# Designing a minibinder for a Pseudomonas aeruginosa DnaB-like helicase domain

The target is the DnaB-like helicase N-terminal domain-containing protein of Pseudomonas aeruginosa.

Target sequence: MSRELYSEEAEFGVLGAILQSALQQNQELVDEALSSVTAADFYFEDNAALFQAIKDCYEEGIPVDPVTVGVVRDLSLIHI

Starting binder: MSLFELARLALKEYLEVLGGVDVEEIESDEELVEVAEEKLEDMPEAMEVASWFKAQLEAEEEEEQ

Backbone model:
Amino acid sequence: MSRELYSEEAEFGVLGAILQSALQQNQELVDEALSSVTAADFYFEDNAALFQAIKDCYEEGIPVDPVTVGVVRDLSLIHI
Amino acid sequence: MSLFELARLALKEYLEVLGGVDVEEIESDEELVEVAEEKLEDMPEAMEVASWFKAQLEAEEEEEQ
Repeated sequence: MSRELYSEEAEFGVLGAILQSALQQNQELVDEALSSVTAADFYFEDNAALFQAIKDCYEEGIPVDPVTVGVVRDLSLIHI
Repeated sequence: MSLFELARLALKEYLEVLGGVDVEEIESDEELVEVAEEKLEDMPEAMEVASWFKAQLEAEEEEEQ
């Protein structure tokens, strides 16, 4: 039997659910995710950066949508 | 909270928004997986979460035996 502790696709799907909740203005899931989970909880670095981008948009009052979040994540990855 | 617990919340959100499911009637993680596989089968992003979540549950159940 094999046990996969981490899945890049599952992490991405979780991020998709958060993004969907933000687009639907369902603040409960977004608030719960942001208060309970951190970027460090994601194993894959590009998913961690995406989560941080969602958090940054939410906290700054910037619309949380795929284009805006993607730009914020790309800027974060450049500043290594 | 772990990614496993966040995945549970994400699946319930997908089911409510996309599947039209009353998630309060779901009483177990096993039932959550069964409903998700039935209702979200055409939604690849949601199904990736469901598949991973199911694999974690199956690993835990095998340890009990």

All structures and outcomes here are computed predictions, not laboratory measurements.

## Helix 3 and the start of helix 1

What do E45V, W52F and A59Q do together in the binder's helix 3?

Prediction: The variant scores far below the parent sequence (the best design so far) and is set aside. The original residues touch target F12, S7/A10 and R3, respectively. The variant has no reliable pose, and no single mutation can be blamed.

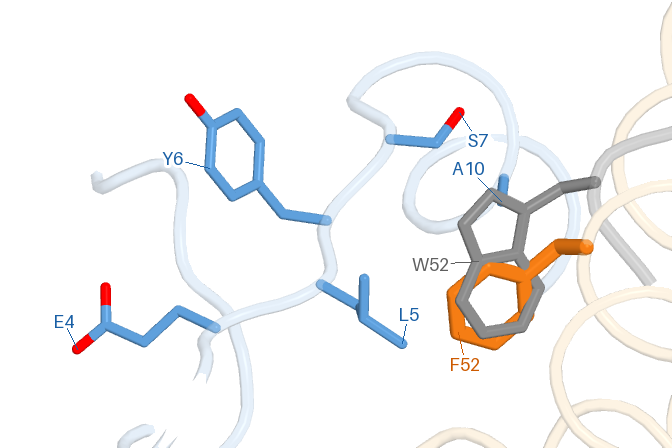
W52F near target S7 and A10, with the old side chain gray, the new one orange and target residues blue. Throughout, dashed lines are the polar contacts of just the one model drawn; the text follows the consensus of the predictions, so the two can differ.

How does L3S, early in helix 1, fare?

Prediction: Predicted affinity is higher, and L3S is kept. Leucine lies against target E11 and V14, whereas serine meets Y6 and S7 and hydrogen-bonds to the S7 backbone. The binder shifts, bringing its M1 and L6 onto target D41. A small polar residue may allow this better seating.

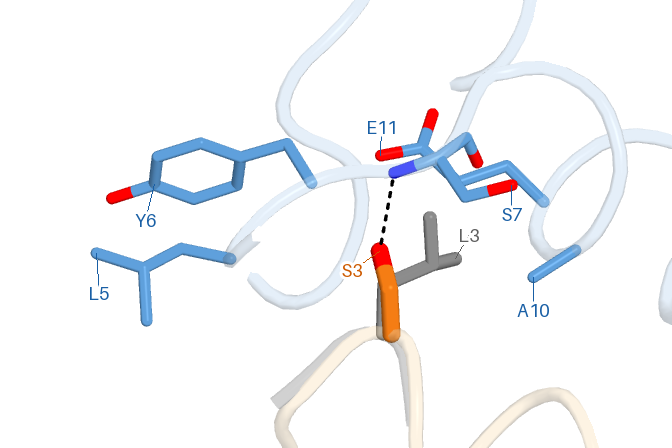
L3S near target Y6, S7 and E11, with the old binder overlaid on the new pose.

What about W52F alone?

Prediction: The score is about level, so W52 stays. Phenylalanine loses tryptophan's hydrogen bond to target E4 but still covers E4, S7 and A10, suggesting that aromatic packing matters more than that bond.

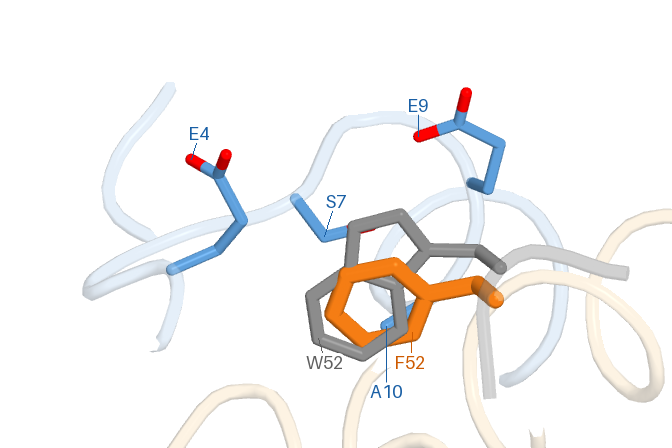
W52F beside target E4, S7 and A10.

## The far end of helix 1

What follows from E13L and V17N in helix 1, with A59E in helix 3?

Prediction: The modelled interaction gets stronger, and all three mutations are kept. Binder L13 still touches target A17 and L29 but gives up glutamate's hydrogen bond to S21. Where valine only packed, binder N17 hydrogen-bonds to target Q20, S21, Q24 and the A17 backbone. Position 59 grazes target R3 either way. The polar network is a plausible cause, though it is not isolated here.

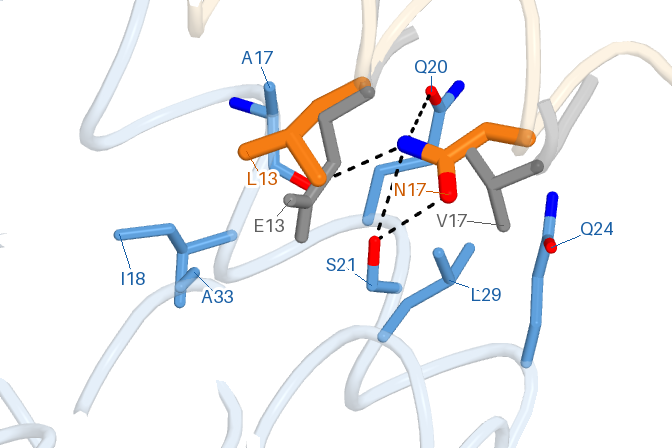
V17N and E13L near target A17, Q20, S21, Q24 and L29.

How do Y14M in helix 1 and E61R in helix 3 compare?

Prediction: The pair is favored by the calculation and joins the parent sequence. Methionine still touches target G13 but loses tyrosine's hydrogen bond to that backbone and its contact with target A17. Position 61 has no lasting target contact in either form. The contacts do not explain the gain.

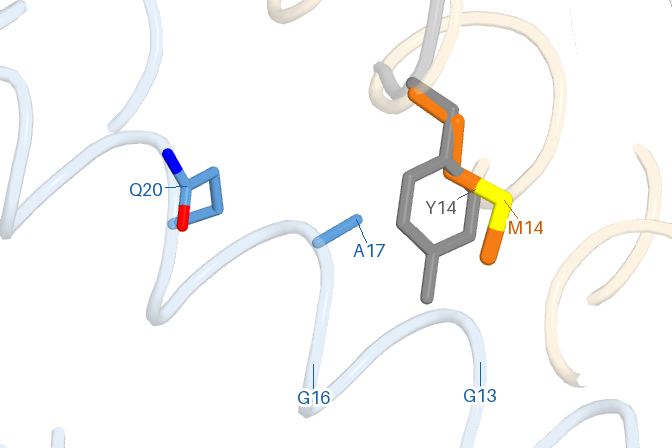
Y14M beside target G13 and A17.

## Along the face of helix 1

What happens with S3N?

Prediction: Predicted affinity is essentially unchanged, and S3 remains. Asparagine preserves the hydrogen bond to the target's S7 backbone and adds one to E11. Either small polar residue seems to suit this site.

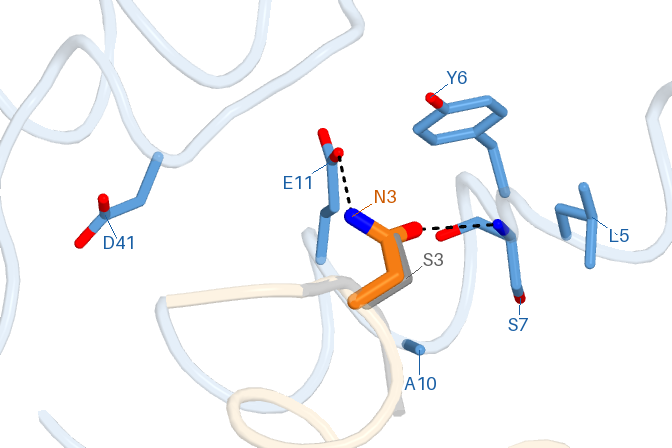
S3N near target Y6, S7 and E11.

What is the effect of combining A7W, A10Y and Q56Y?

Prediction: The variant is far inferior by the score and is dropped. In the parent sequence, binder A10 rests on target G13 and V14, while A7 and Q56 skim target A10 and E4. No dependable pose emerges with the aromatic rings, perhaps because they crowd closely fitted helices.

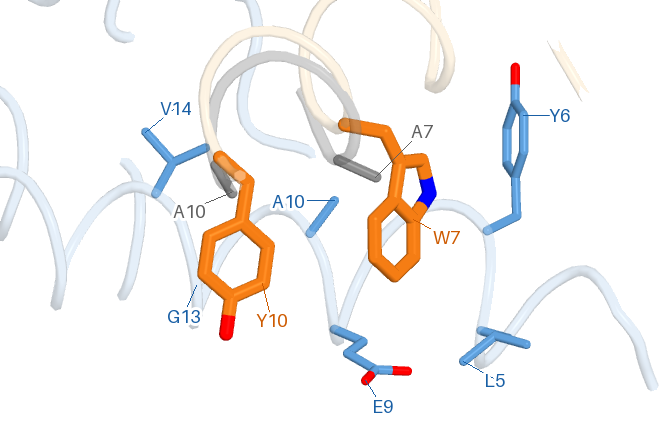
A10Y and A7W near target A10, G13 and V14.

How does M1Y behave at the binder's N-terminus?

Prediction: Predicted affinity is lower, so M1 stays. Tyrosine retains methionine's contacts with target S36 and D41 and adds V37. However, binder S3 loses packing on target S7, and L6 loses D41. The rigid ring may unsettle its neighbors.

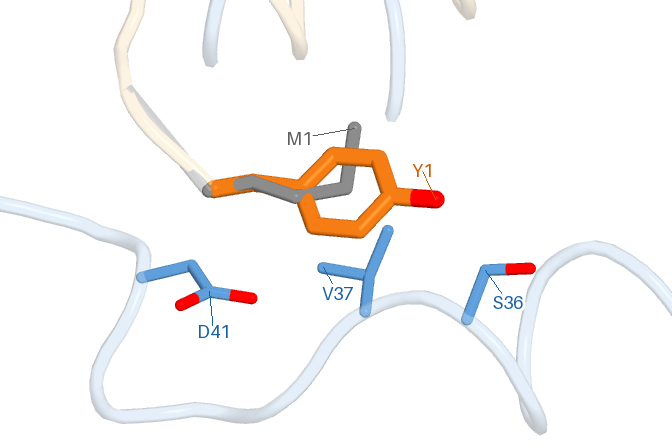
M1Y beside target S36, V37 and D41.

What does N17A do?

Prediction: The modelled interaction gets much weaker, and N17 is retained. Alanine keeps the backbone hydrogen bond to target Q24 but loses the bonds to target A17 and S21 and the packing on Q20 and S21. The asparagine side chain appears to anchor this end.

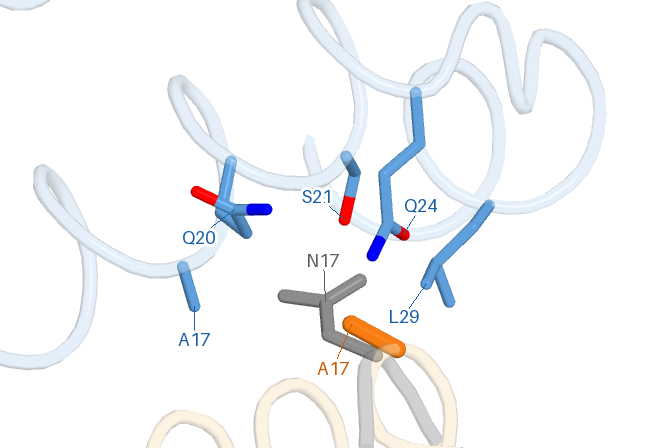
N17A near target A17, Q20, S21 and Q24.

Where does M1F, paired with E48I in helix 3, rank?

Prediction: It scores below the parent sequence, and neither mutation is kept. Like tyrosine, phenylalanine adds target V37 while binder L6 loses D41. Isoleucine touches target E9, as glutamate did. The result fits a penalty for rings at position 1, but E48I may contribute.

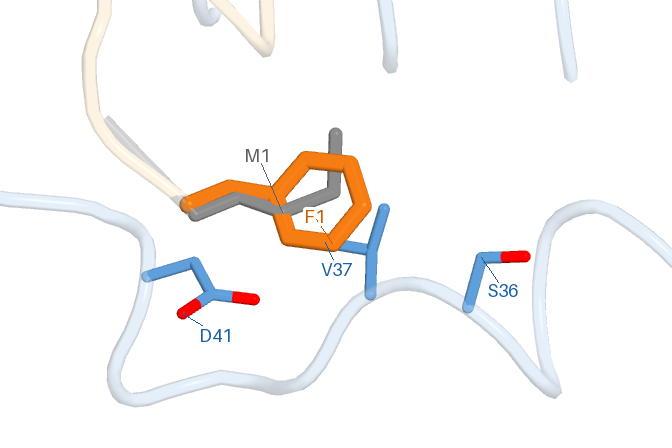
M1F beside target S36, V37 and D41.

## The target's N-terminus and first helix

What comes of A10H, A55R and E59R together?

Prediction: The set is strongly disfavored by the calculation and discarded. Beforehand, binder A10 sits on target G13 and V14, A55 has no stable contact, and E59 brushes target M1 and S2. Afterward, the pose is uncertain. Histidine may be too large for position 10, though the arginines could also matter.

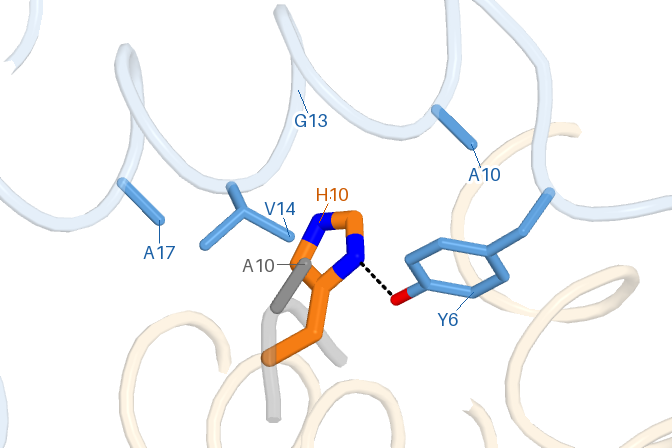
A10H facing target G13 and V14.

How does E59L fare, late in helix 3?

Prediction: It scores above the parent sequence and is carried forward. Glutamate only grazes target M1 and S2, whereas leucine packs against M1, S2 and R3. Binder L6 also gains target F42, and N17 regains packing on Q24. An uncharged side chain may suit this loop better.

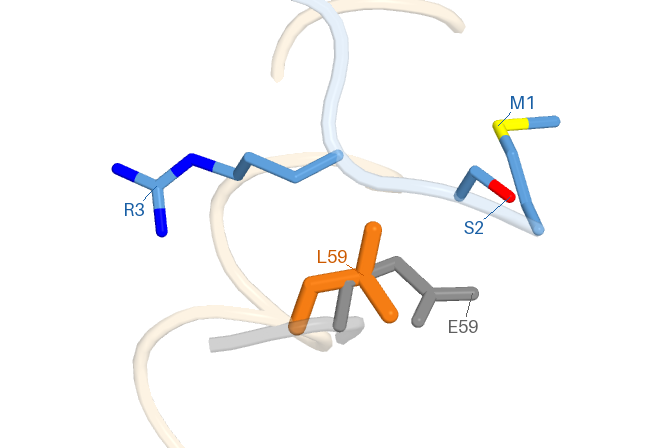
E59L beside target M1, S2 and R3.

What happens when M14L accompanies V49I?

Prediction: The modelled interaction gets weaker, and both are dropped. Binder position 14 moves from target G13 to A17, and position 49 from target A10 to E9. Binder M1, L6 and L9 also lose packing contacts. These shape changes may disturb the fit, but their effects cannot be separated.

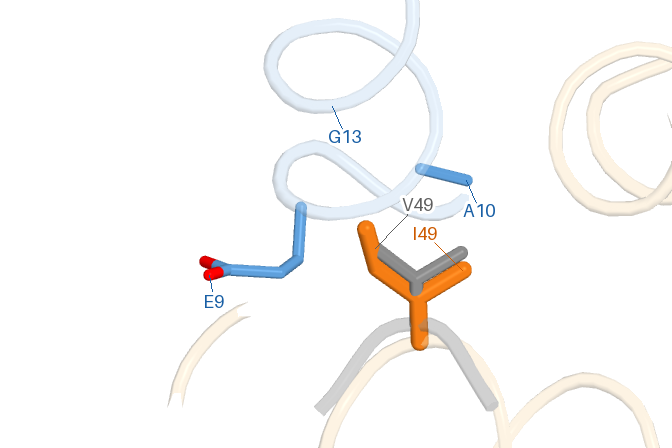
V49I near target E9, A10 and G13.

What about L6M in helix 1 with A55P in helix 3?

Prediction: Predicted affinity is much lower, so the parent sequence stands. Leucine touches target V37, D41 and F42, while methionine touches E11, V14 and F42. Binder E16 also comes near the like-charged target E32. Position 55 makes no steady contact either way, but proline could distort its helix, so either mutation may be responsible.

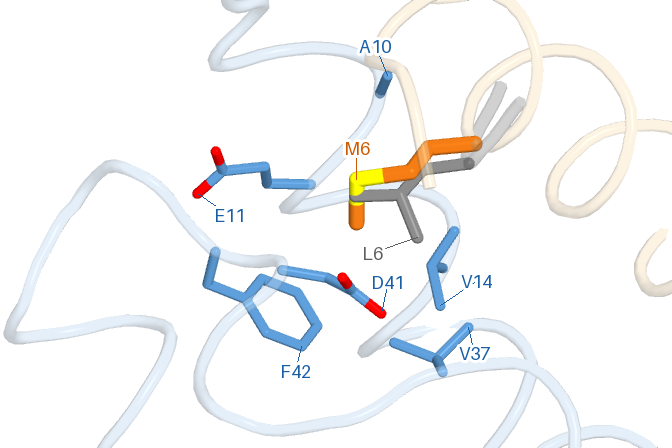
L6M among target E11, V14, V37, D41 and F42.

## The edges and center of the interface

How does N17S compare?

Prediction: It is far inferior by the score, and N17 stays. Serine hydrogen-bonds only to target Q24, losing asparagine's links to target A17, Q20 and S21. Together with N17A, this suggests that the site needs the amide's reach as well as its polarity.

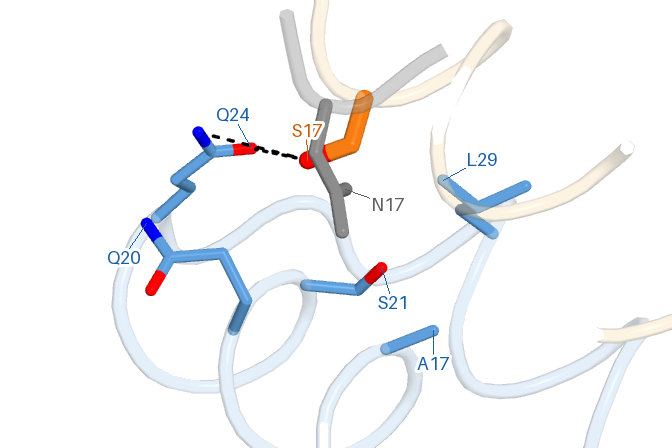
N17S near target A17, Q20, S21 and Q24.

What do L59A and E63A do at the end of helix 3?

Prediction: The variant scores about the same and is not adopted. Binder A59 only skims target M1, S2 and R3, where leucine packed, and A63 loses the salt bridge to R3. These contacts seem dispensable, so the earlier E59L gain may owe more to removing glutamate than to packing.

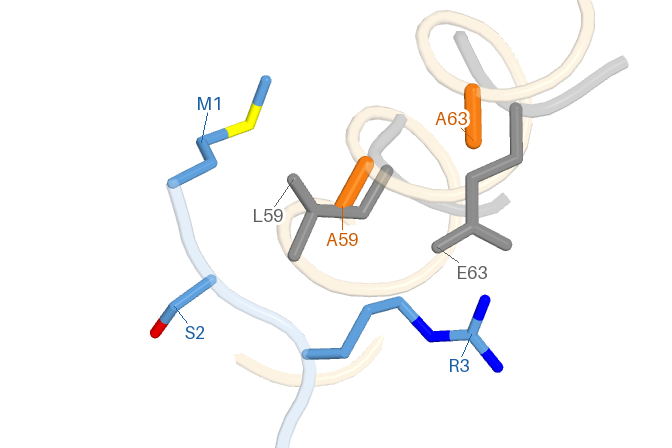
L59A and E63A beside target M1, S2 and R3.

What does L13M change in helix 1?

Prediction: The calculation shows no clear preference, and L13 remains. Methionine reaches beyond leucine's partner, target A17, to I18, L29 and A33. Meanwhile, binder L6 loses target F42 and N17 loses packing on Q24, which may offset the additions.

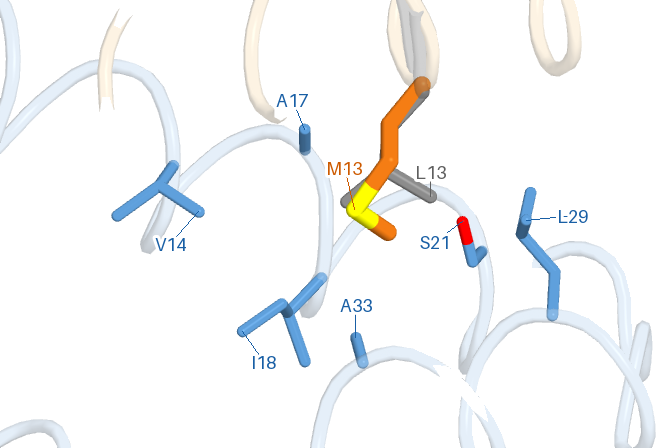
L13M near target A17, I18, L29 and A33.

How does the combination of A7I and E60F fare?

Prediction: It scores far below the parent sequence and is set aside. Binder A7 and E60 lightly touch target A10 and R3, respectively, and the variant has no trustworthy pose. As with A7W, crowding at position 7 is plausible, but neither mutation there is tested alone.

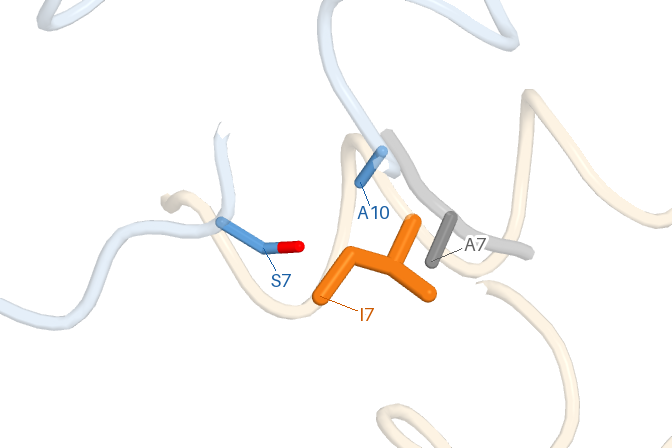
A7I near target S7 and A10.

## What this target wants from a binder

The best design carries L3S, E13L, Y14M, V17N, A59L and E61R. It scores far above the starting binder, and its interface is predicted with confidence.

Final binder: MSSFELARLALKLMLENLGGVDVEEIESDEELVEVAEEKLEDMPEAMEVASWFKAQLELEREEEQ

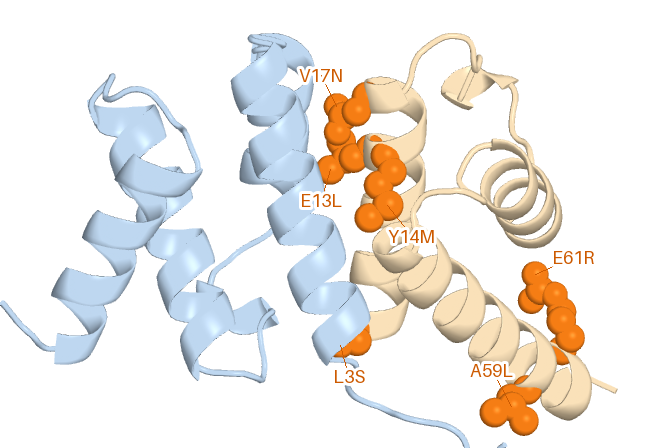
The final complex, with the target pale blue, the binder pale orange and side chains that differ from the start as orange spheres.

The predictions favor a binder whose helix 1 has polar anchors at both ends. Position 3 suits serine or asparagine, bonded to the target's S7 backbone. Position 17 favors asparagine, which engages target A17, Q20, S21 and Q24, while alanine and serine score far lower.

Around those anchors, the favored design is largely nonpolar. Binder M1 meets target S36 and D41, L6 meets V37, D41 and F42, and L9, A10 and M14 cover target G13 and V14. Position 13 accepts leucine or methionine. In helix 3, V49 rests on target A10, position 52 accepts tryptophan or phenylalanine, and position 59 favors leucine over glutamate.

The calculations argue against shortening N17 or placing an aromatic ring at position 1. Bulk at positions 7 and 10 and proline in helix 3 also look unfavorable, although that evidence comes only from combined mutations.